A nanobody against an acidic helical surface of a DUF4259 protein

A surface crowded with carboxylates is an awkward thing to bind. Aspartate and glutamate are well solvated, and a partner that covers them has to replace their water with hydrogen bonds or positive charge, while also fitting the few nonpolar side chains scattered between them. That is the problem posed by this largely helical site on a DUF4259 domain-containing protein from Clostridiaceae.

Target sequence: MGIWGIDIFEDDLALDIKDMFEELVESGESIESAVSIVLEDFEESLEDFDEGATVVLALCELAAEKGNITEDLKSELSRLSSNNEYWNYLREESEALYEARRGLLNKLIKRI

The binder is a nanobody of 112 residues, numbered sequentially along the chain rather than by an antibody convention.

Starting sequence: EVQLVESGGGLVQAGGSLRLSCVASGISISGKTLAWYRQPPGNERDWVATITKTKTHIADSVKGRFTVSRDNAKNTLYLQMNSLEPEDTATYYCWDLRRKIWGQGTLVTVSS

Predicted structure:
């Protein structure tokens, strides 16, 4: 069980992403480089039908908090936005989680 | 079962060199983000170095003296420590950021 709440960071995978991203930034990586490294390290999750959304949303939120969503993440966010199969699946699984994640997506898209 | 086992510590004179090893079992380290930390006697753990799929990062306090590398065929992470100083005395730990696994540590003592 990886998701234990509706906030993006009430999710074990998202917390793992946050831990790695913050450690990279604290060690001196640029935001762009940290994002690239995290996407590569979590490649299997990124390519997973369900987990991929968590990777993209969590990392976008983290990057946005540091000032800017990078070009790599803008591409991933656009792909997620267009993934109707995922959003239909998520809505069938949990209306509450769907609304939270769709709301987060919409917020993040406005910032690019 | 995933394990990280450090070795190569010991007593060394100031100005000397040591090479620490961290052997992984139960997982492949290829492409993974791994780190070295150290805990000086009576103090908190300090970050030393990180290796990602594409980059290495070294703490400012040891930059130019320490390097981190990996050997995928031996499933082993290395820390090469040169120009050792008494302040480098610590237990050195290998850390898998994503899996949150520590090794048991290997003690390095640098005498003046």

All structures and changes in binding here are predictions, not measurements. Each candidate carries replacements in the binder and is compared with the incumbent, the best design so far. The first incumbent is the starting design, which has no reliable placement on the target.

With Ser28 to Thr in CDR1 and Leu97 to Ile in CDR3, the binder is predicted to hold the target about as firmly as before. Both replacements are conservative, one adding a methyl group and the other moving a branch toward the backbone. The binding mode stays uncertain, and the starting design remains the incumbent.

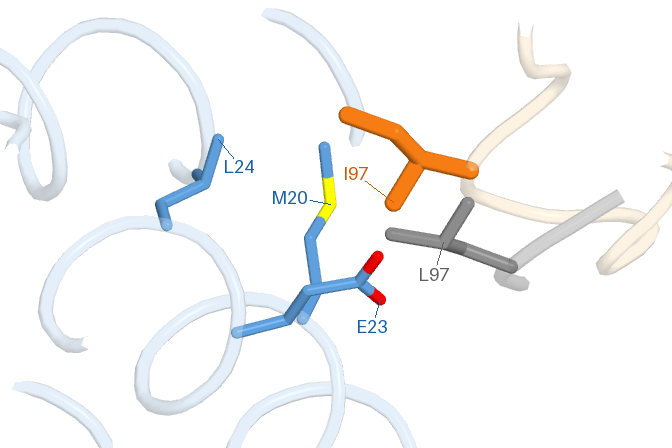
Leu97 to Ile near target Met20, Glu23 and Leu24, with the old side chain gray, the new one orange and the target's residues blue. Dashes in these pictures mark polar contacts in a single prediction; the text goes by what most predictions agree on, which may be fewer bonds.

In the variant with Gly31 to Lys in CDR1 and Thr52 to Trp in CDR2, the predicted hold on the target is weaker. A lysine might seem a natural match for an acidic surface, but neither it nor the large indole settles the binder into a definite position. There are no dependable contacts to explain the loss, and the pair is dropped.

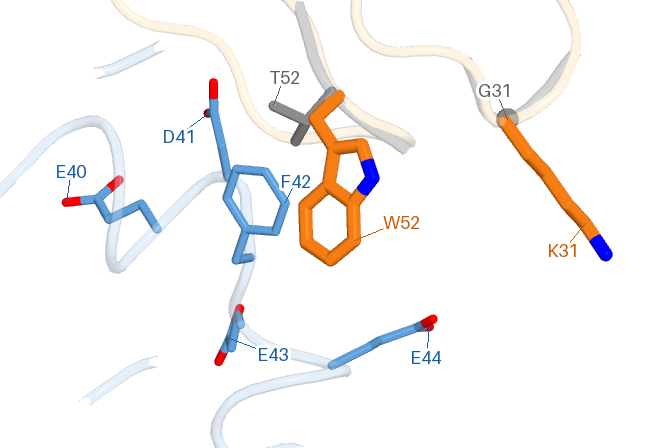
Thr52 to Trp and Gly31 to Lys with target Glu40 through Glu44, the old binder superposed on the new pose.

Relative to the incumbent, Thr33 to Asn in CDR1 with Lys55 to Gly in CDR2 makes the modelled interaction weaker. Position 33 stays polar, while position 55 gives up a charge and gains backbone freedom. The placement is still unresolved, so the cause is unknown. Neither replacement is kept.

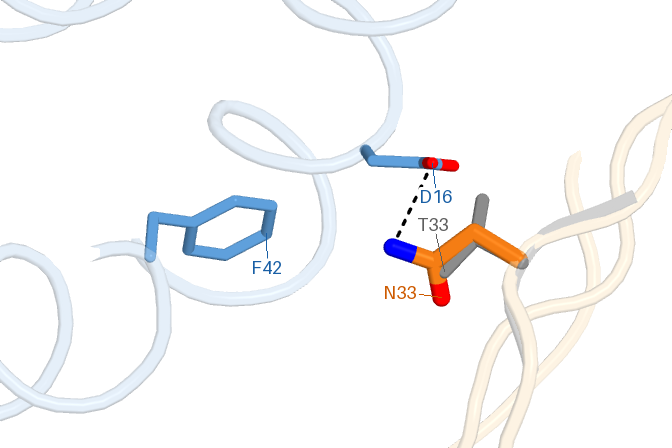
Thr33 to Asn with target Asp16 and Phe42, the old binder superposed on the new pose.

Next comes His57 to Gln in CDR2 with Leu97 to Tyr: this variant is predicted to bind worse. Both new side chains could donate hydrogen bonds to carboxylates, but no trustworthy pose emerges to show them doing so. The incumbent stands.

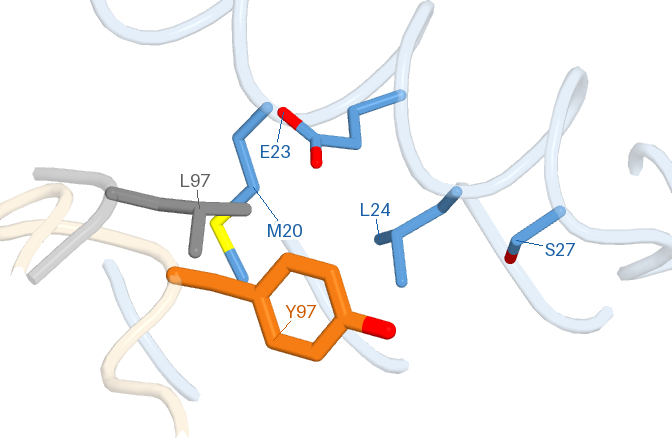
Leu97 to Tyr near target Met20, Glu23, Leu24 and Ser27.

The expected effect on affinity of Thr33 to Leu with Lys100 to Phe in CDR3 is detrimental. Two polar side chains become hydrophobic, and a positive charge is lost against an acidic target. That may be costly, but the binding mode is too uncertain to say. The candidate is set aside.

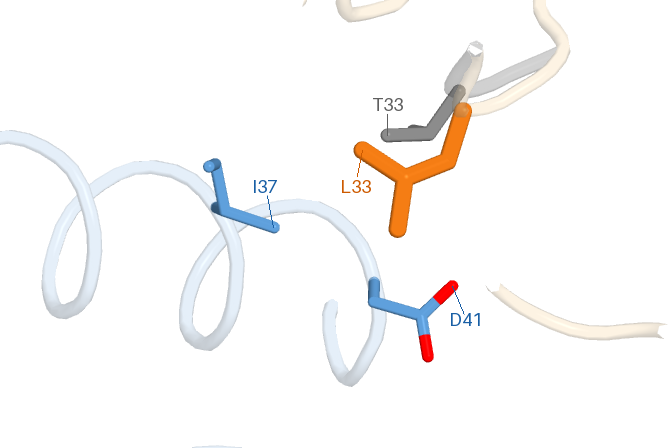
Thr33 to Leu with target Ile37 and Asp41, the old binder superposed on the new pose.

With Thr33 to Ala and Leu97 to Ile, the binder is predicted to hold the target far more firmly. A well-defined pose appears where there was none. Ala33 just grazes the target's Met20 and Leu24, and Ile97 rests against its Met20 and Glu23, giving nonpolar side chains a nonpolar place to sit. Ile97 did not help when paired with Thr28, which suggests that the small residue at 33 matters, perhaps by letting the surfaces close. Ala33 is not tested alone, however, so the gain belongs to the pair. This candidate becomes the incumbent.

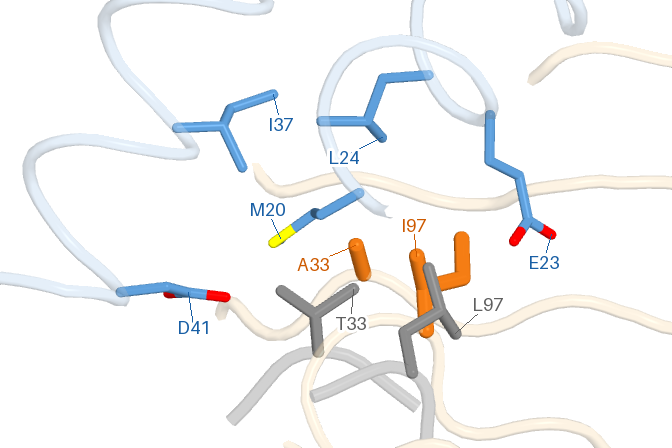
Leu97 to Ile and Thr33 to Ala among target Met20, Glu23, Leu24, Ile37 and Asp41.

In the variant with Ile97 to Thr and Arg98 to Ala, both in CDR3, the computed hold is weaker. In the incumbent, Arg98 lies against the target's Met20, Asp41 and Phe42 and hydrogen bonds to the Asp41 backbone. Ala98 makes no lasting contact, and the binder adopts a different pose, with Thr97 on the target's Ile37 instead of Met20 and Glu23. The two longer side chains probably help anchor the loop, and both are retained.

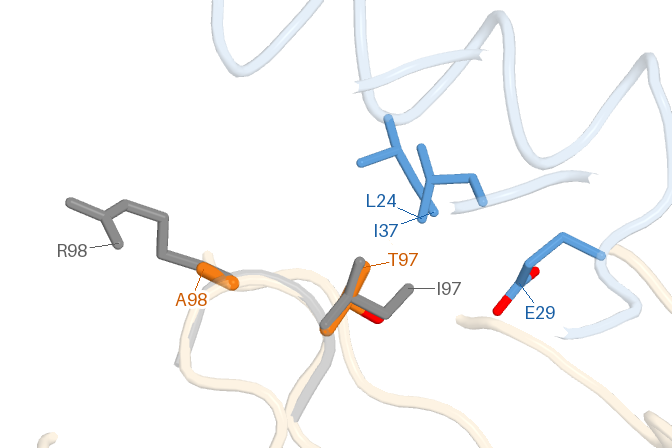
Ile97 to Thr and Arg98 to Ala with target Leu24, Glu29 and Ile37, the old binder superposed on the new pose.

Relative to the incumbent, Ser30 to Glu in CDR1 with Lys55 to Asp makes the predicted interaction stronger. Position 30 has no persistent contact with the target before or after, and position 55 only brushes the target's Glu29 as either lysine or aspartate. Adding negative charge against an acidic protein is not an obvious route to improvement, and the contacts do not explain it. Both replacements are carried forward in the new incumbent.

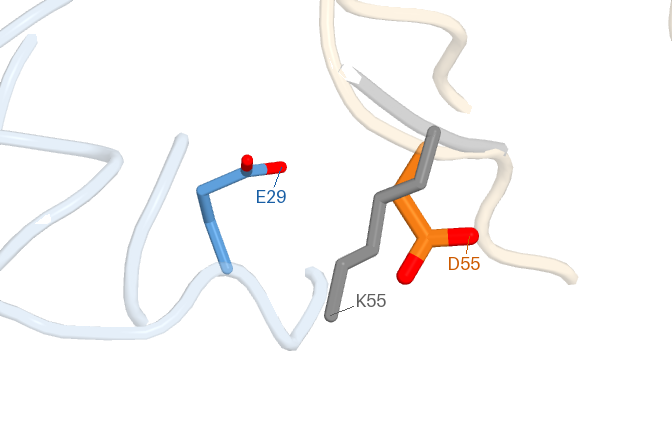
Lys55 to Asp beside target Glu29.

Then comes Ala35 to Gly in CDR1 with Arg98 to Asn: this variant is predicted to bind far worse. The defined pose disappears. Ala35 had only a glancing contact with the target's Glu23, whereas Arg98 spanned its Met20, Asp41 and Phe42. Asparagine is probably too short for that job, though glycine may also loosen the binder's own strand. Neither is adopted.

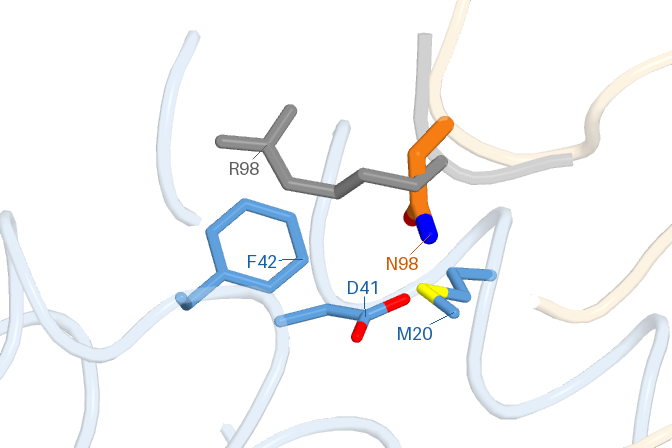
Arg98 to Asn with target Met20, Asp41 and Phe42, the variant superposed on the earlier design's pose.

The expected effect on affinity of Thr50 to Leu with Thr54 to Lys, both in CDR2, is strongly detrimental. Leu50 keeps the contact with the target's Ser27 and reaches Leu24 too, but Lys54 merely skims the target's Ser33, where Thr54 hydrogen bonded to Glu29 and Ser33. The binder's Lys53 loses its hydrogen bond to target Ser36 and its packing on Ile37, and the binder's Asp55 comes close to the like charge of Glu29. New contacts from binder Trp47 and His57 evidently do not make up for this disturbed polar network. The incumbent is unchanged.

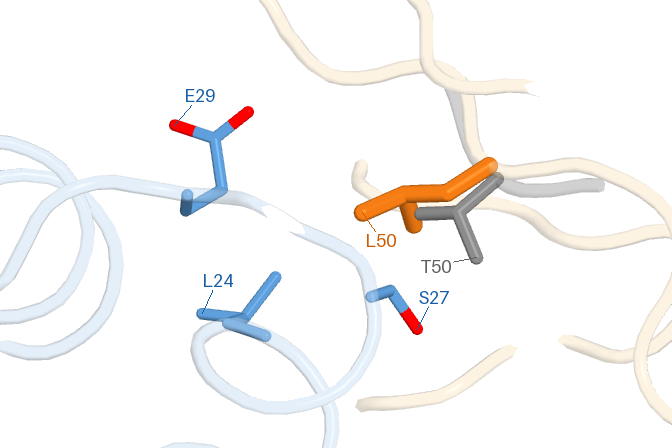
Thr50 to Leu near target Leu24, Ser27 and Glu29.

With Lys53 to His in CDR2 and Ile97 to Val, the binder is predicted to hold the target far less firmly. Lys53 hydrogen bonds to the target's Ser36, lies along Ile37 and forms a salt bridge with Glu40. Histidine, shorter and mostly neutral, keeps only the Ile37 contact. Val97 still meets the target's Met20 and Glu23, and binder His57 gains packing on Glu29, so the lost polar interactions are the likelier cause, although the replacements are not separated. The pair is rejected.

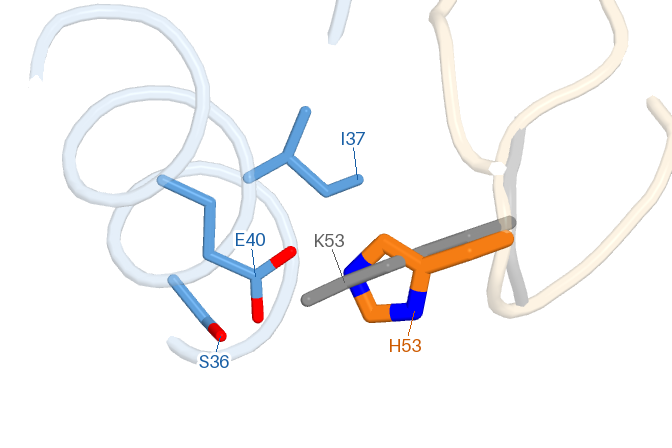
Lys53 to His beside target Ser36, Ile37 and Glu40.

In the variant with Ala33 to Tyr and Ile97 to Lys, the modelled hold is far weaker. Locally, both look attractive. Tyr33 packs against the target's Met20 and Leu24 and hydrogen bonds to Glu23 and, through its backbone, to Asp41. Lys97 keeps Met20 and forms salt bridges with Asp19 and Glu23. But the pose shifts: the binder's framework Tyr37 loses its hydrogen bond to Glu23, its Trp47 and Thr50 leave target Ser27, and its Asp55 nears Glu29. The larger side chains seem to win their contacts at the expense of the overall fit, and are not kept.

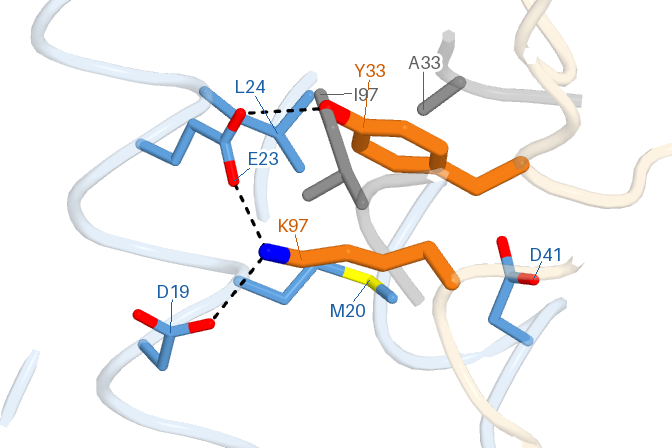
Ile97 to Lys and Ala33 to Tyr among target Asp19, Met20, Glu23, Leu24 and Asp41.

Relative to the incumbent, Trp95 to Gly in CDR3 with Ile97 to Leu makes the predicted interaction far weaker. Glycine cannot replace the hydrogen bond from Trp95 to the target's Glu23, and Leu97 lies on Glu23 and Leu24, off Met20. The binder shifts, picking up contacts elsewhere but separating its Thr50 from target Ser27 and its Thr52 from Glu29. Removing the indole may take away structural support as well as a donor. The incumbent stays.

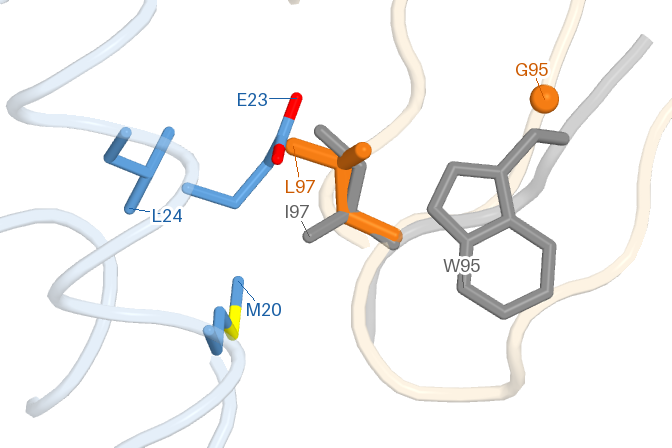
Ile97 to Leu and Trp95 to Gly near target Met20, Glu23 and Leu24.

Now Thr54 to Ser with Arg98 to Lys: this variant is predicted to bind about the same. Ser54 keeps the hydrogen bond to the target's Ser33 but not the one to Glu29. Lys98 covers the target's Met20, Asp41 and Phe42 as arginine does, without the backbone hydrogen bond. Those lost bonds appear dispensable when a small hydroxyl residue and a long cationic one remain. With no gain, the incumbent is retained.

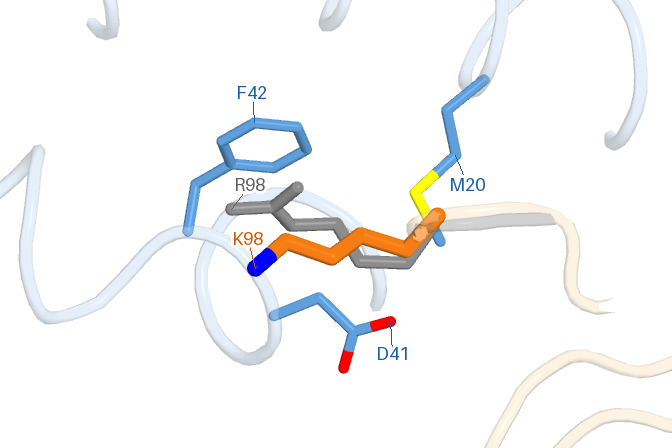
Arg98 to Lys against target Met20, Asp41 and Phe42.

The expected effect on affinity of Thr50 to Trp with Ile97 to His is strongly detrimental. The incumbent sets Thr50 against the target's Ser27 and Ile97 against Met20 and Glu23, but the variant has no dependable placement. Rigid rings may not fit where these compact, branched side chains sit. The candidate is discarded.

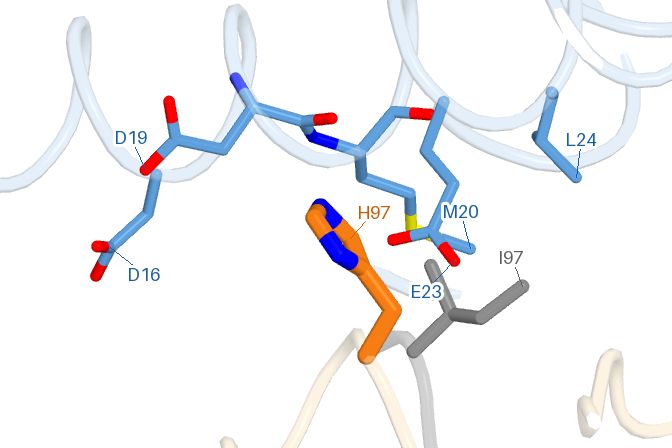
Ile97 to His with target Asp16, Asp19, Met20, Glu23 and Leu24, the variant superposed on the earlier design's pose.

With Thr52 to Arg and Lys100 to Thr, the binder is predicted to hold the target far less firmly. Thr52 had hydrogen bonded to the target's Glu29 and nestled against Glu29 and Ile37, while Lys100 formed salt bridges with Asp16 and Asp19. The variant no longer docks in a definite way, although its net charge is the same. Where a charge sits, and whether it has room, probably matters more than the total. Neither replacement survives.

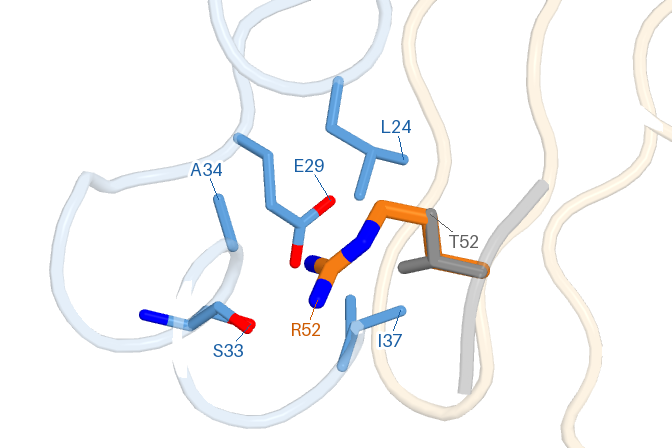
Thr52 to Arg with target Leu24, Glu29, Ser33, Ala34 and Ile37, the variant superposed on the earlier design's pose.

In the variant with His57 to Phe and Arg98 to Lys, the computed hold is far weaker. His57 rests on the target's Ser27 and Gly28 and hydrogen bonds to the Ser27 backbone and to Glu29. Phenylalanine has no ring nitrogens to do this. The pose changes, leaving Phe57 on target Glu32, Ser33 and Ser36, and Lys98 in a salt bridge with Asp41. Since Lys98 was tolerated alongside Ser54, suspicion falls mainly on Phe57. The incumbent holds.

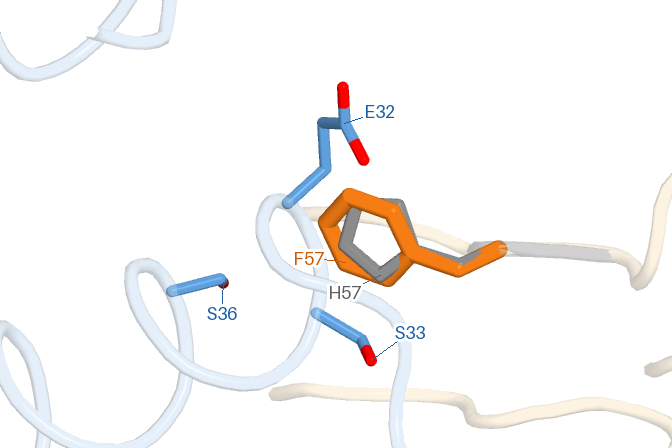
His57 to Phe with target Glu32, Ser33 and Ser36, the old binder superposed on the new pose.

Relative to the incumbent, Ala33 to Met with Ile97 to Phe makes the modelled interaction far weaker. Both positions face the target's Met20, so extra hydrophobic bulk might be expected to suit them, yet the pose becomes indeterminate. Crowding is a plausible reading, consistent with the result for Tyr33 and Lys97. The pair is not taken up.

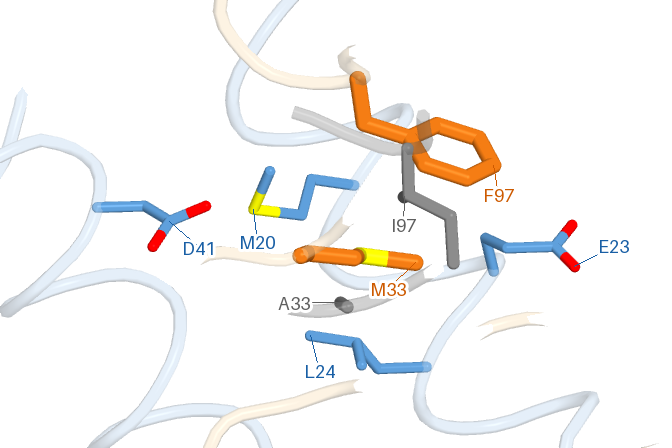
Ala33 to Met and Ile97 to Phe near target Met20, Glu23, Leu24 and Asp41.

Next is Ala35 to Tyr with Lys100 to His: this variant is predicted to bind far worse. No convincing pose remains. Tyrosine puts a large ring where alanine lightly met the target's Glu23, and histidine is a poor substitute for the charge that Lys100 offered to Asp16 and Asp19. Either could be responsible, and neither is kept.

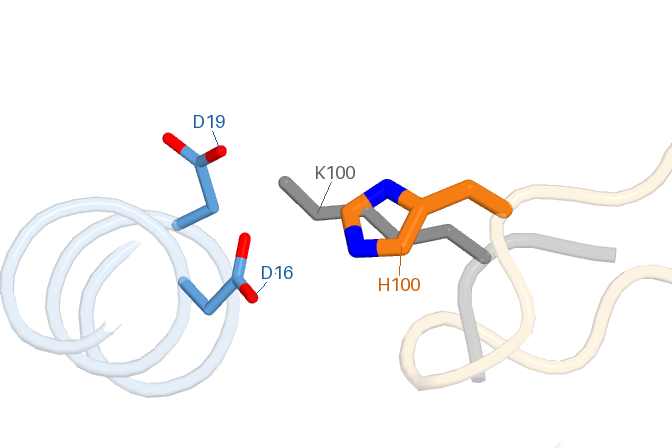
Lys100 to His with target Asp16 and Asp19, the variant superposed on the earlier design's pose.

The best design overall carries Ser30 to Glu, Thr33 to Ala, Lys55 to Asp and Leu97 to Ile. It has a confidently modelled interface and is predicted to bind far better than the start.

Final sequence: EVQLVESGGGLVQAGGSLRLSCVASGISIEGKALAWYRQPPGNERDWVATITKTDTHIADSVKGRFTVSRDNAKNTLYLQMNSLEPEDTATYYCWDIRRKIWGQGTLVTVSS

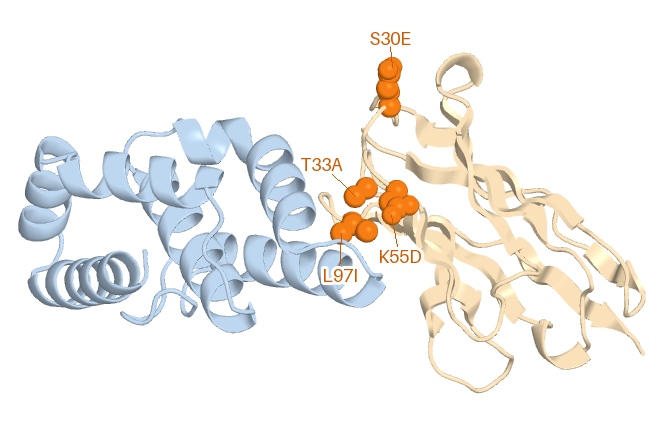
The final complex, with the target pale blue, the binder pale orange and the side chains that differ from the start as orange spheres.

The predictions favor a binder that fits closely over the target's Met20 and answers the surrounding acids individually. At the nonpolar patch, that means alanine at binder position 33, isoleucine at 97, and a long cationic residue, arginine or lysine, at 98 to reach across to target Asp41 and Phe42. On the flanks, they favor binder Lys100 for target Asp16 and Asp19, and binder Lys53 for target Ser36, Ile37 and Glu40. The target's Glu23 takes hydrogen bonds from binder Tyr37 and Trp95. The stretch from target Ser27 to Ser33 suits compact polar residues in CDR2, namely Thr50, Thr52, threonine or serine at 54, and His57, with framework Trp47 alongside. Glu30 and Asp55 are favored together for reasons the contacts leave open.

The predictions argue against added bulk at binder positions 33, 35, 50, 52 and 97, against shortening 95 or 98, and against removing the charges at 53 and 100 or the polar ring at 57. Every candidate changes two residues, so these preferences are inferences from pairs. Across them, extra contacts or positive charges are not enough when they displace the rest of the interface.